Biochemist: The target is a VOC domain-containing protein from Photobacterium.

Target sequence: MEFTQTGIILKTEKYNHCVRFYSEILGLCLVSEKIEGEFRMSEFNFGGSYLLIETGGKASLEEKSSTENPTVLRFDIPDANIAIAYLQNHGVQTAYYTYDWANIIIIIDPDGNRIELKETK

Starting minibinder: GEKEELEKALDEIEEALDKLEKKGYDLDALQDIADNFYYKYKNKPYGKKIKKVLEKMVSGGDSPYATTLKEKVKERIKNARKEIKKVRKIIKQ

In silico complex, binder last:
Amino acid sequence: MEFTQTGIILKTEKYNHCVRFYSEILGLCLVSEKIEGEFRMSEFNFGGSYLLIETGGKASLEEKSSTENPTVLRFDIPDANIAIAYLQNHGVQTAYYTYDWANIIIIIDPDGNRIELKETK
Amino acid sequence: GEKEELEKALDEIEEALDKLEKKGYDLDALQDIADNFYYKYKNKPYGKKIKKVLEKMVSGGDSPYATTLKEKVKERIKNARKEIKKVRKIIKQ
Repeated sequence: MEFTQTGIILKTEKYNHCVRFYSEILGLCLVSEKIEGEFRMSEFNFGGSYLLIETGGKASLEEKSSTENPTVLRFDIPDANIAIAYLQNHGVQTAYYTYDWANIIIIIDPDGNRIELKETK
Repeated sequence: GEKEELEKALDEIEEALDKLEKKGYDLDALQDIADNFYYKYKNKPYGKKIKKVLEKMVSGGDSPYATTLKEKVKERIKNARKEIKKVRKIIKQ
């Protein structure tokens, strides 16, 4: 099999909240939008792939369990301390874990999906 | 006390739902209500009781008779108000 592009589709009932989170807080570049009746889609650049945020799915007040969503989005970042300060200034709650091999920040998107920010060493 | 604080929180939630219903049944507005009250009260001793109310706003309302987004929002509000009534009864006991 040969693939010409890769991507992830996140279906969420919290569409507008997720679009704002991924564009305004995480700073992903919005490539395109589509509106067809109640259906909405936003396409973001995602590290050489794409992230599509679409209407649908089921949101959660809390972090979804690994049974509800076993997939974790990961972003590699240059500086965990700068990222924590930035996220906290924007009202995003962070959990921070340090390991011998990496520093990991855990955040939860508006849909309840786990995101990991990994400091590249 | 804690009882009075919980009753006040439930009053605030009902007022927010009343305002939402007057402006139409917007899903984003319902989700804003749920998120705002969740973060406001999640660390209170009674936060779990509030969370049960707010869960009705985020999930559920998936009956086969709620065929539009507006109807889904209406059903979620109805279920949230039912949960508020349950919590008020517990406070009285």

Structural biologist: All the structures and effects we discuss come from a structural model, so they are plausible predictions that no measurement has verified.

Biochemist: What does Leu69→His do in the binder's fourth helix?

Structural biologist: It is predicted to be tolerated, with about the same affinity. Leucine rests against the target's Glu38, in a loop. Histidine keeps that contact and adds a hydrogen bond involving the backbone, to no evident benefit. The starting design remains our template, the best so far.

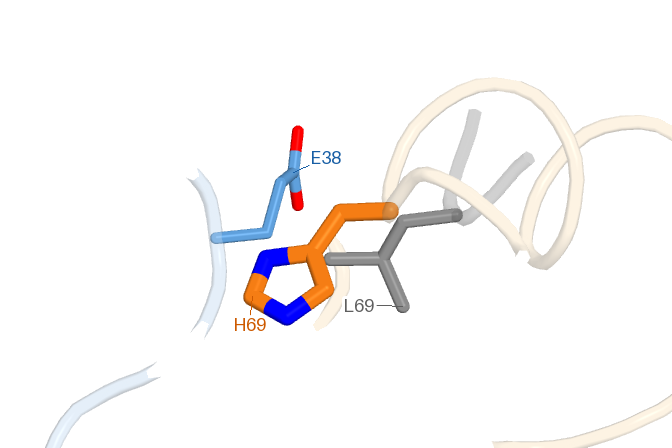
Leu69→His beside the target's Glu38, with the old side chain gray, the new one orange and target residues blue. Dashes in these pictures mark polar contacts in a single prediction; the discussion ignores those that don't recur across predictions.

Biochemist: And Gln31→Arg/Tyr39→Asp/Lys42→Leu?

Structural biologist: Predicted affinity falls sharply, and no reliable bound structure emerges. In the template, Gln31 of the second helix hydrogen-bonds to the backbone of the target's Glu13 and lies against its Lys14. Arginine might be repelled by that lysine. The binder's Tyr39 and Lys42 only graze the target's Gln93, but their swaps could contribute too.

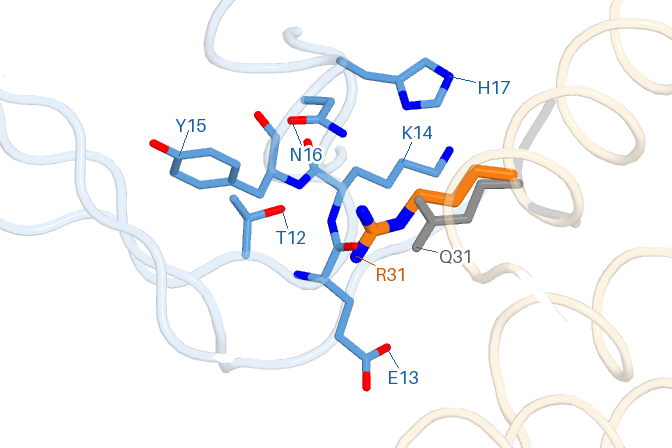
Gln31→Arg laid onto the template's pose, with the target's Thr12 through His17.

Biochemist: How about Leu54→Phe/Leu69→Gln/Arg76→Gln?

Structural biologist: That is predicted to improve binding, and it becomes the template. In the third helix, the larger Phe54 packs against the target's Leu61, which leucine hardly reached. Gln69 trades packing on the target's Glu38 for a backbone hydrogen bond. In the fourth helix, Gln76 gives up arginine's salt bridge to the target's Glu13, and the binder's Lys72 loses its bridge there too. Meanwhile, the binder's Asp28 and Gln31 gain polar contacts with the target's Arg20 and His17, respectively. No single swap can be credited.

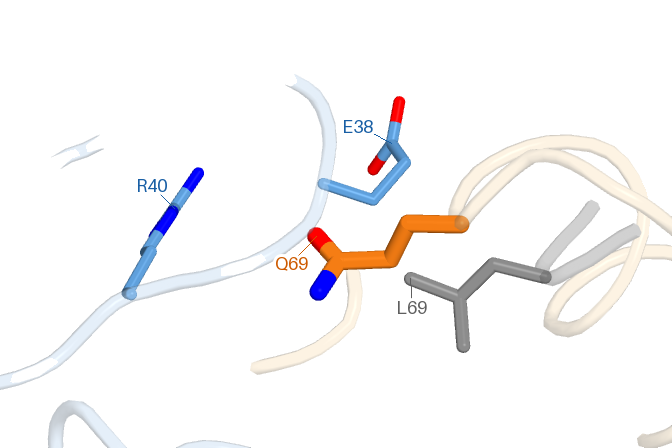
Leu69→Gln with the target's Glu38 and Arg40.

Biochemist: What comes of Gln31→Trp/Gln76→Arg/Glu83→Gln?

Structural biologist: Predicted affinity rises, so all three swaps go into the template. Trp31 hydrogen-bonds to the target's Glu13 and spreads beyond Lys14 onto Ala59, Ser60 and Leu61. Its broad ring, with a hydrogen-bond donor on one edge, plausibly suits a surface that mixes polar and greasy groups. Arg76 restores the salt bridge to Glu13, while Gln83, like the glutamate before it, makes no lasting contact.

The binder also shifts. Its Leu27 and Lys72 now engage the target's Glu13, while its Phe54 slips off Leu61, its Lys51 loses a bridge to Glu62 and its Asp28 loses the one to Arg20. The gain belongs to the combination.

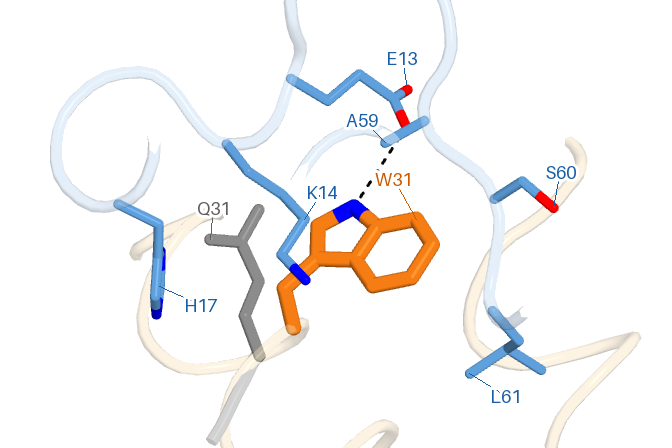
Gln31→Trp with the target's Glu13, Lys14, His17, Ala59, Ser60 and Leu61.

Biochemist: What about Tyr38→Lys, in the second helix?

Structural biologist: Predicted affinity hardly moves, and the template stays. Tyrosine lies against the target's Leu61 and Glu62 and hydrogen-bonds to the glutamate. Lysine forms a salt bridge with Glu62, touches Leu61 and hydrogen-bonds to its backbone. The charge pairing seems to be an even trade for the ring.

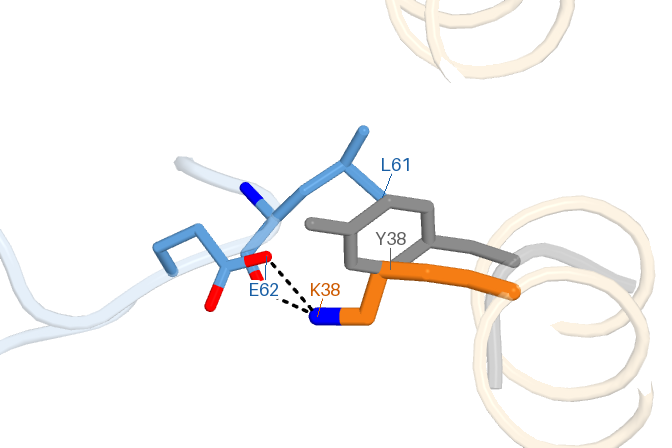
Tyr38→Lys with the target's Leu61 and Glu62.

Biochemist: And Ala34→Gly, in the same helix?

Structural biologist: It is predicted to impair binding. Both residues only brush the target's Leu61, and the binder's Asp28 and Lys70 even gain hydrogen bonds, so the contacts don't explain it. Glycine's flexibility may weaken the helix that carries Trp31. Alanine stays.

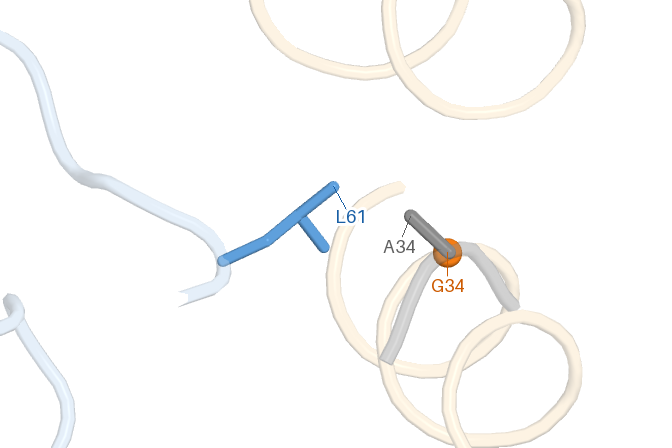
Ala34→Gly with the target's Leu61.

Biochemist: How does Trp31→His/Phe54→Tyr/Gln69→Ala fare?

Structural biologist: The combination is predicted to be severely damaging, and the model cannot place the binder with confidence. Histidine's smaller ring probably cannot span the target from Glu13 to Leu61 as Trp31 does. But Tyr54 also adds a hydroxyl near that leucine, and Ala69 shortens a side chain that lay against the target's Glu38, so the cause is unresolved.

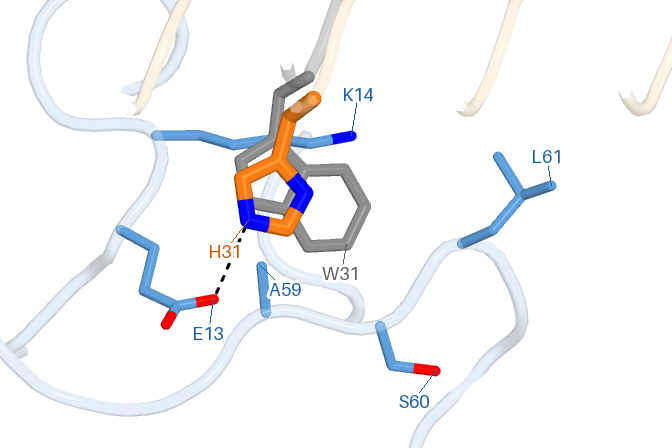
Trp31→His with the target's Glu13, Lys14, Ala59, Ser60 and Leu61.

Biochemist: What happens with Leu27→His/Ala34→Phe/Phe54→Tyr?

Structural biologist: Predicted affinity drops steeply, again without a dependable pose. The template's Leu27, in the second helix, rests on the target's Glu13, while its Ala34 and Phe54 sit at the fringe of Leu61. A ring at 34 could crowd that space. Tyr54 appears in both this design and the previous one, but is never tested alone.

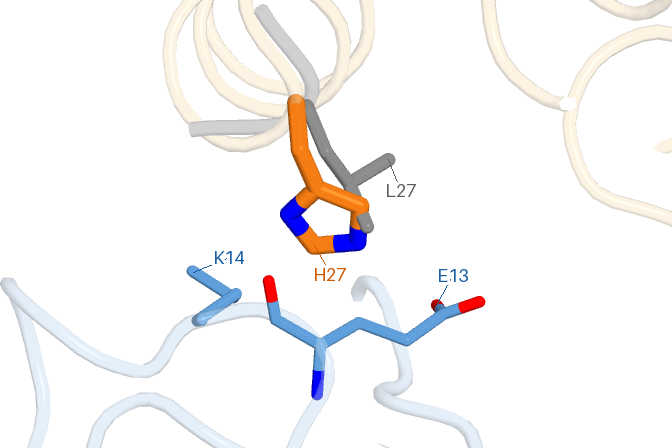
Leu27→His laid onto the template's pose, with the target's Glu13 and Lys14.

Biochemist: And Phe54→Leu by itself?

Structural biologist: This return to the starting residue is predicted to be advantageous, and gives us a new template. Neither side chain makes much contact with the target's Leu61 in this pose. The binder's Lys51 regains its salt bridge to the target's Glu62, while its Tyr38 comes off Leu61. Perhaps the ring stopped being useful once the binder shifted, and leucine lets the third helix settle better.

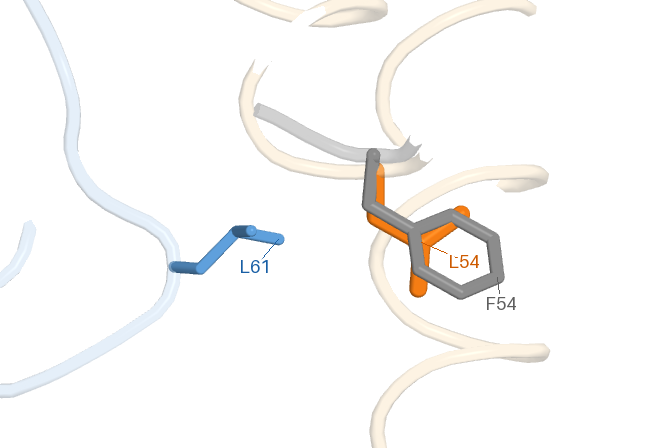
Phe54→Leu with the target's Leu61.

Biochemist: What is the result of Ala34→Leu/Leu54→Phe/Arg76→Glu?

Structural biologist: It is predicted to impair binding severely, leaving no trustworthy picture of the complex. Glu76 puts a negative charge where arginine paired with the target's Glu13. Leu34 adds bulk near the target's Leu61, and Phe54 undoes the swap we just adopted. Each could play a part.

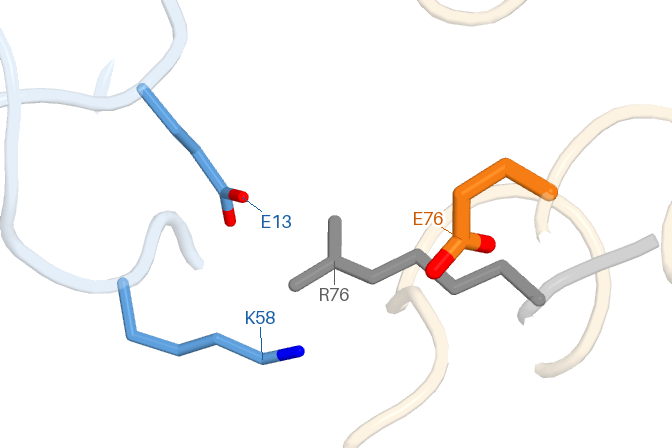
Arg76→Glu with the target's Glu13 and Lys58.

Biochemist: How about Trp31→Leu/Glu55→Val/Gly60→Asp?

Structural biologist: There is a large fall in predicted affinity. Leu31 touches the target's Glu13, Lys14 and Ala59, but loses the hydrogen bond and no longer reaches Ser60 or Leu61. The binder's Val55, Leu54 and Tyr38 now pack on Leu61, apparently without compensating. In the binder's loop, Asp60 loses glycine's faint contact with the target's Lys58, and nearby Asp62 loses its salt bridge to that lysine. I suspect the missing tryptophan, though replacing a flexible loop glycine could matter as well.

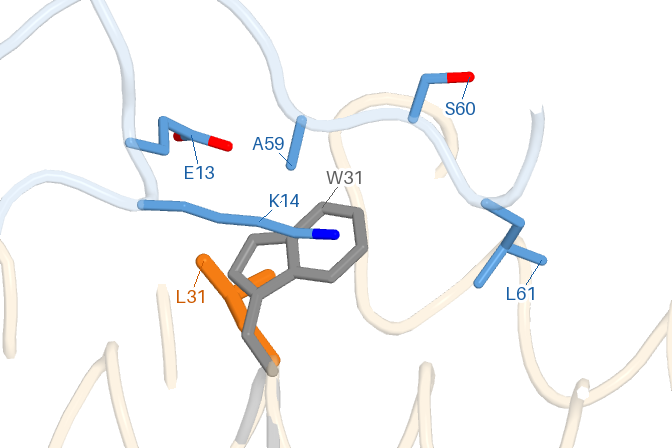
Trp31→Leu with the target's Glu13, Lys14, Ala59, Ser60 and Leu61.

Biochemist: And Leu27→Tyr/Glu55→Lys/Arg76→Lys?

Structural biologist: Together they are predicted to be damaging. Tyr27 keeps leucine's packing on the target's Glu13 and adds a hydrogen bond. Lys55 bridges to the target's Glu62, where glutamate merely skimmed Leu61. Lys76, like arginine, pairs with Glu13 and sits near the target's positive Lys58. These contacts look favorable on balance and don't account for the loss, so the template is unchanged.

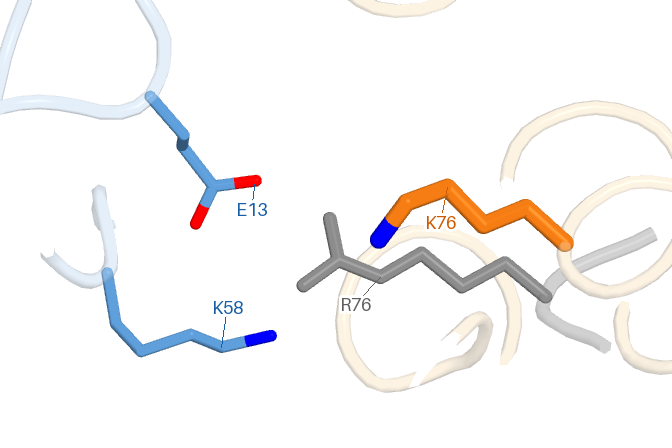
Arg76→Lys with the target's Glu13 and Lys58.

Biochemist: What does Lys92→Asn do?

Structural biologist: Predicted affinity is essentially level. The position lies at the end of the binder's fourth helix, and neither residue makes steady contact with the target. The template keeps lysine.

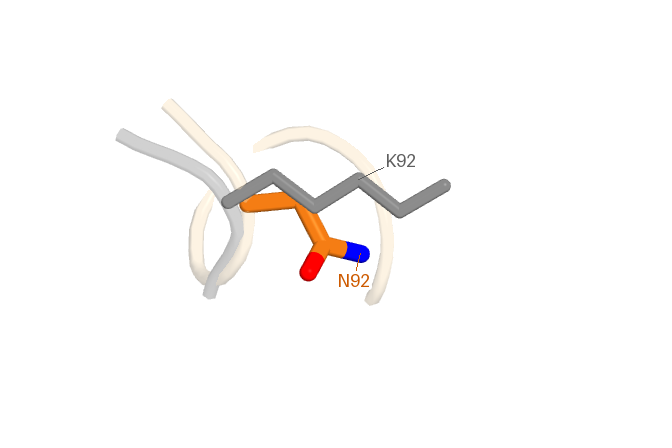
Lys92→Asn, with no target residue close enough to be drawn.

Biochemist: What about Arg76→Glu alone?

Structural biologist: Predicted affinity falls a long way. The salt bridge to the target's Glu13 gives way to two negative charges side by side. The binder's Trp31 also loses its hydrogen bond to Glu13, and its Asp62 loses the bridge to the target's Lys58. Neutral glutamine at 76 was part of an earlier design with improved predicted binding, so repulsion probably matters beyond the loss of the bridge. This swap may also be enough to explain the result of the combination that contained it.

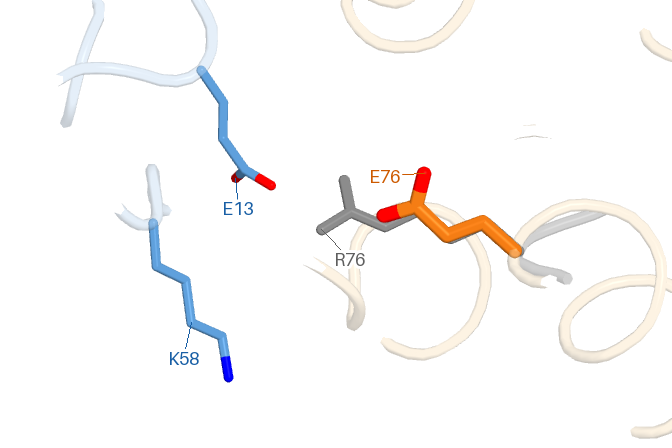
Arg76→Glu with the target's Glu13 and Lys58.

Biochemist: And Ala34→Gly, now that the template has Leu54?

Structural biologist: Once again it is predicted to impair binding. The marginal contact with the target's Leu61 persists, and the binder's Ser59 gains a backbone hydrogen bond to the target's Lys58. With no contact lost, a less stable helix remains my guess.

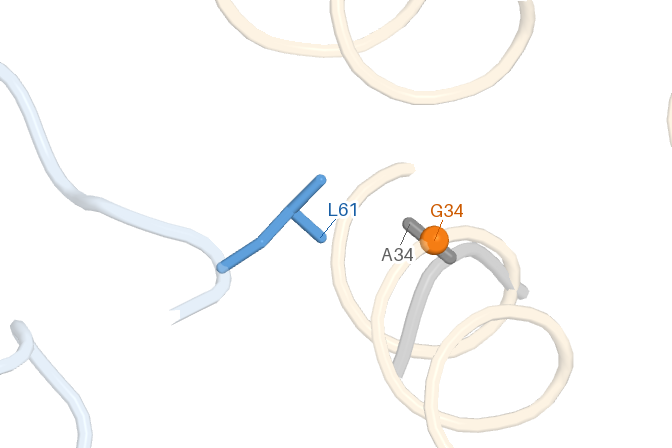
Ala34→Gly with the target's Leu61.

Biochemist: How does Tyr38→Trp turn out?

Structural biologist: The swap is predicted to be tolerated, with no clear gain. Tryptophan gives up tyrosine's hydrogen bond to the target's Glu62, but packs on both that residue and Leu61. As with lysine, different contacts seem to serve about equally, and tyrosine stays.

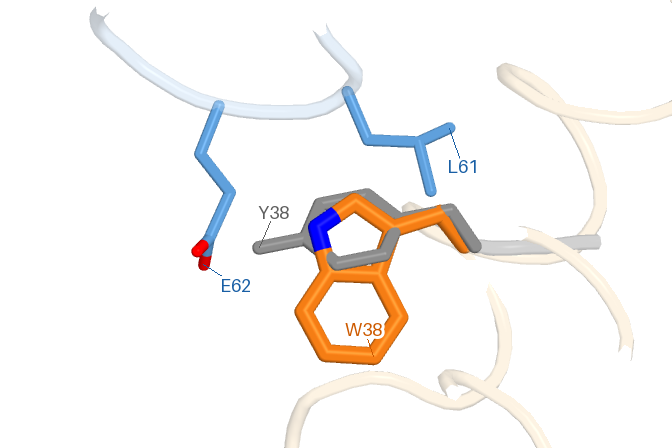
Tyr38→Trp with the target's Leu61 and Glu62.

Biochemist: Which design is best overall?

Structural biologist: The template that came from Phe54→Leu. It differs from the start by Gln31→Trp/Leu69→Gln/Glu83→Gln, its predicted binding is far better, and its interface is modelled with confidence.

Its sequence: GEKEELEKALDEIEEALDKLEKKGYDLDALWDIADNFYYKYKNKPYGKKIKKVLEKMVSGGDSPYATTQKEKVKERIKNARKQIKKVRKIIKQ

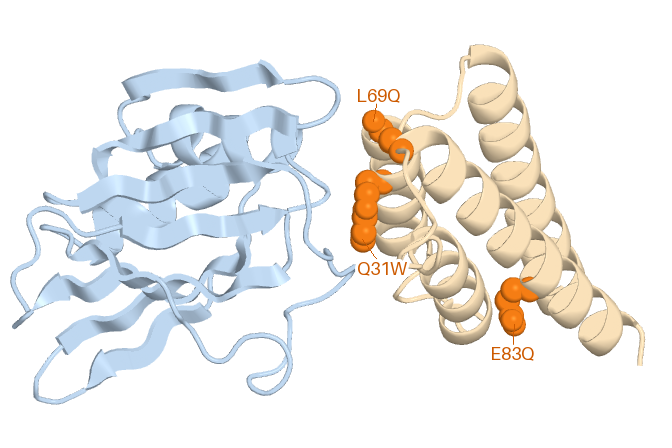
The final complex, with the target pale blue, the binder pale orange and the side chains that differ from the start as orange spheres.

Biochemist: So what does this target want from a binder?

Structural biologist: The predictions favor positive side chains around the target's Glu13, supplied by the binder's Lys72 and Arg76, with Leu27 packed alongside. At binder position 31 they favor a large aromatic that can donate a hydrogen bond. Tryptophan reaches from the target's Glu13 and Lys14 to its Ala59–Leu61 loop, although it is never tested as a lone swap.

The binder's acidic Asp28, Asp32, Asp35 and Asp62 meet the target's Asn16, His17, Lys14 and Lys58, respectively, but none is varied. The target's Glu62 pairs with the binder's Lys51 and Tyr38, and position 38 also accepts lysine or tryptophan. Gln69 makes a backbone hydrogen bond with the target's Glu38, and that position seems permissive too.

Single swaps argue against a negative charge at binder position 76, glycine at 34 and, in this pose, phenylalanine in place of Leu54. Smaller residues or arginine at 31, and bulk at 34, look risky only on the evidence of combined swaps. Added contacts alone do not reliably raise predicted affinity.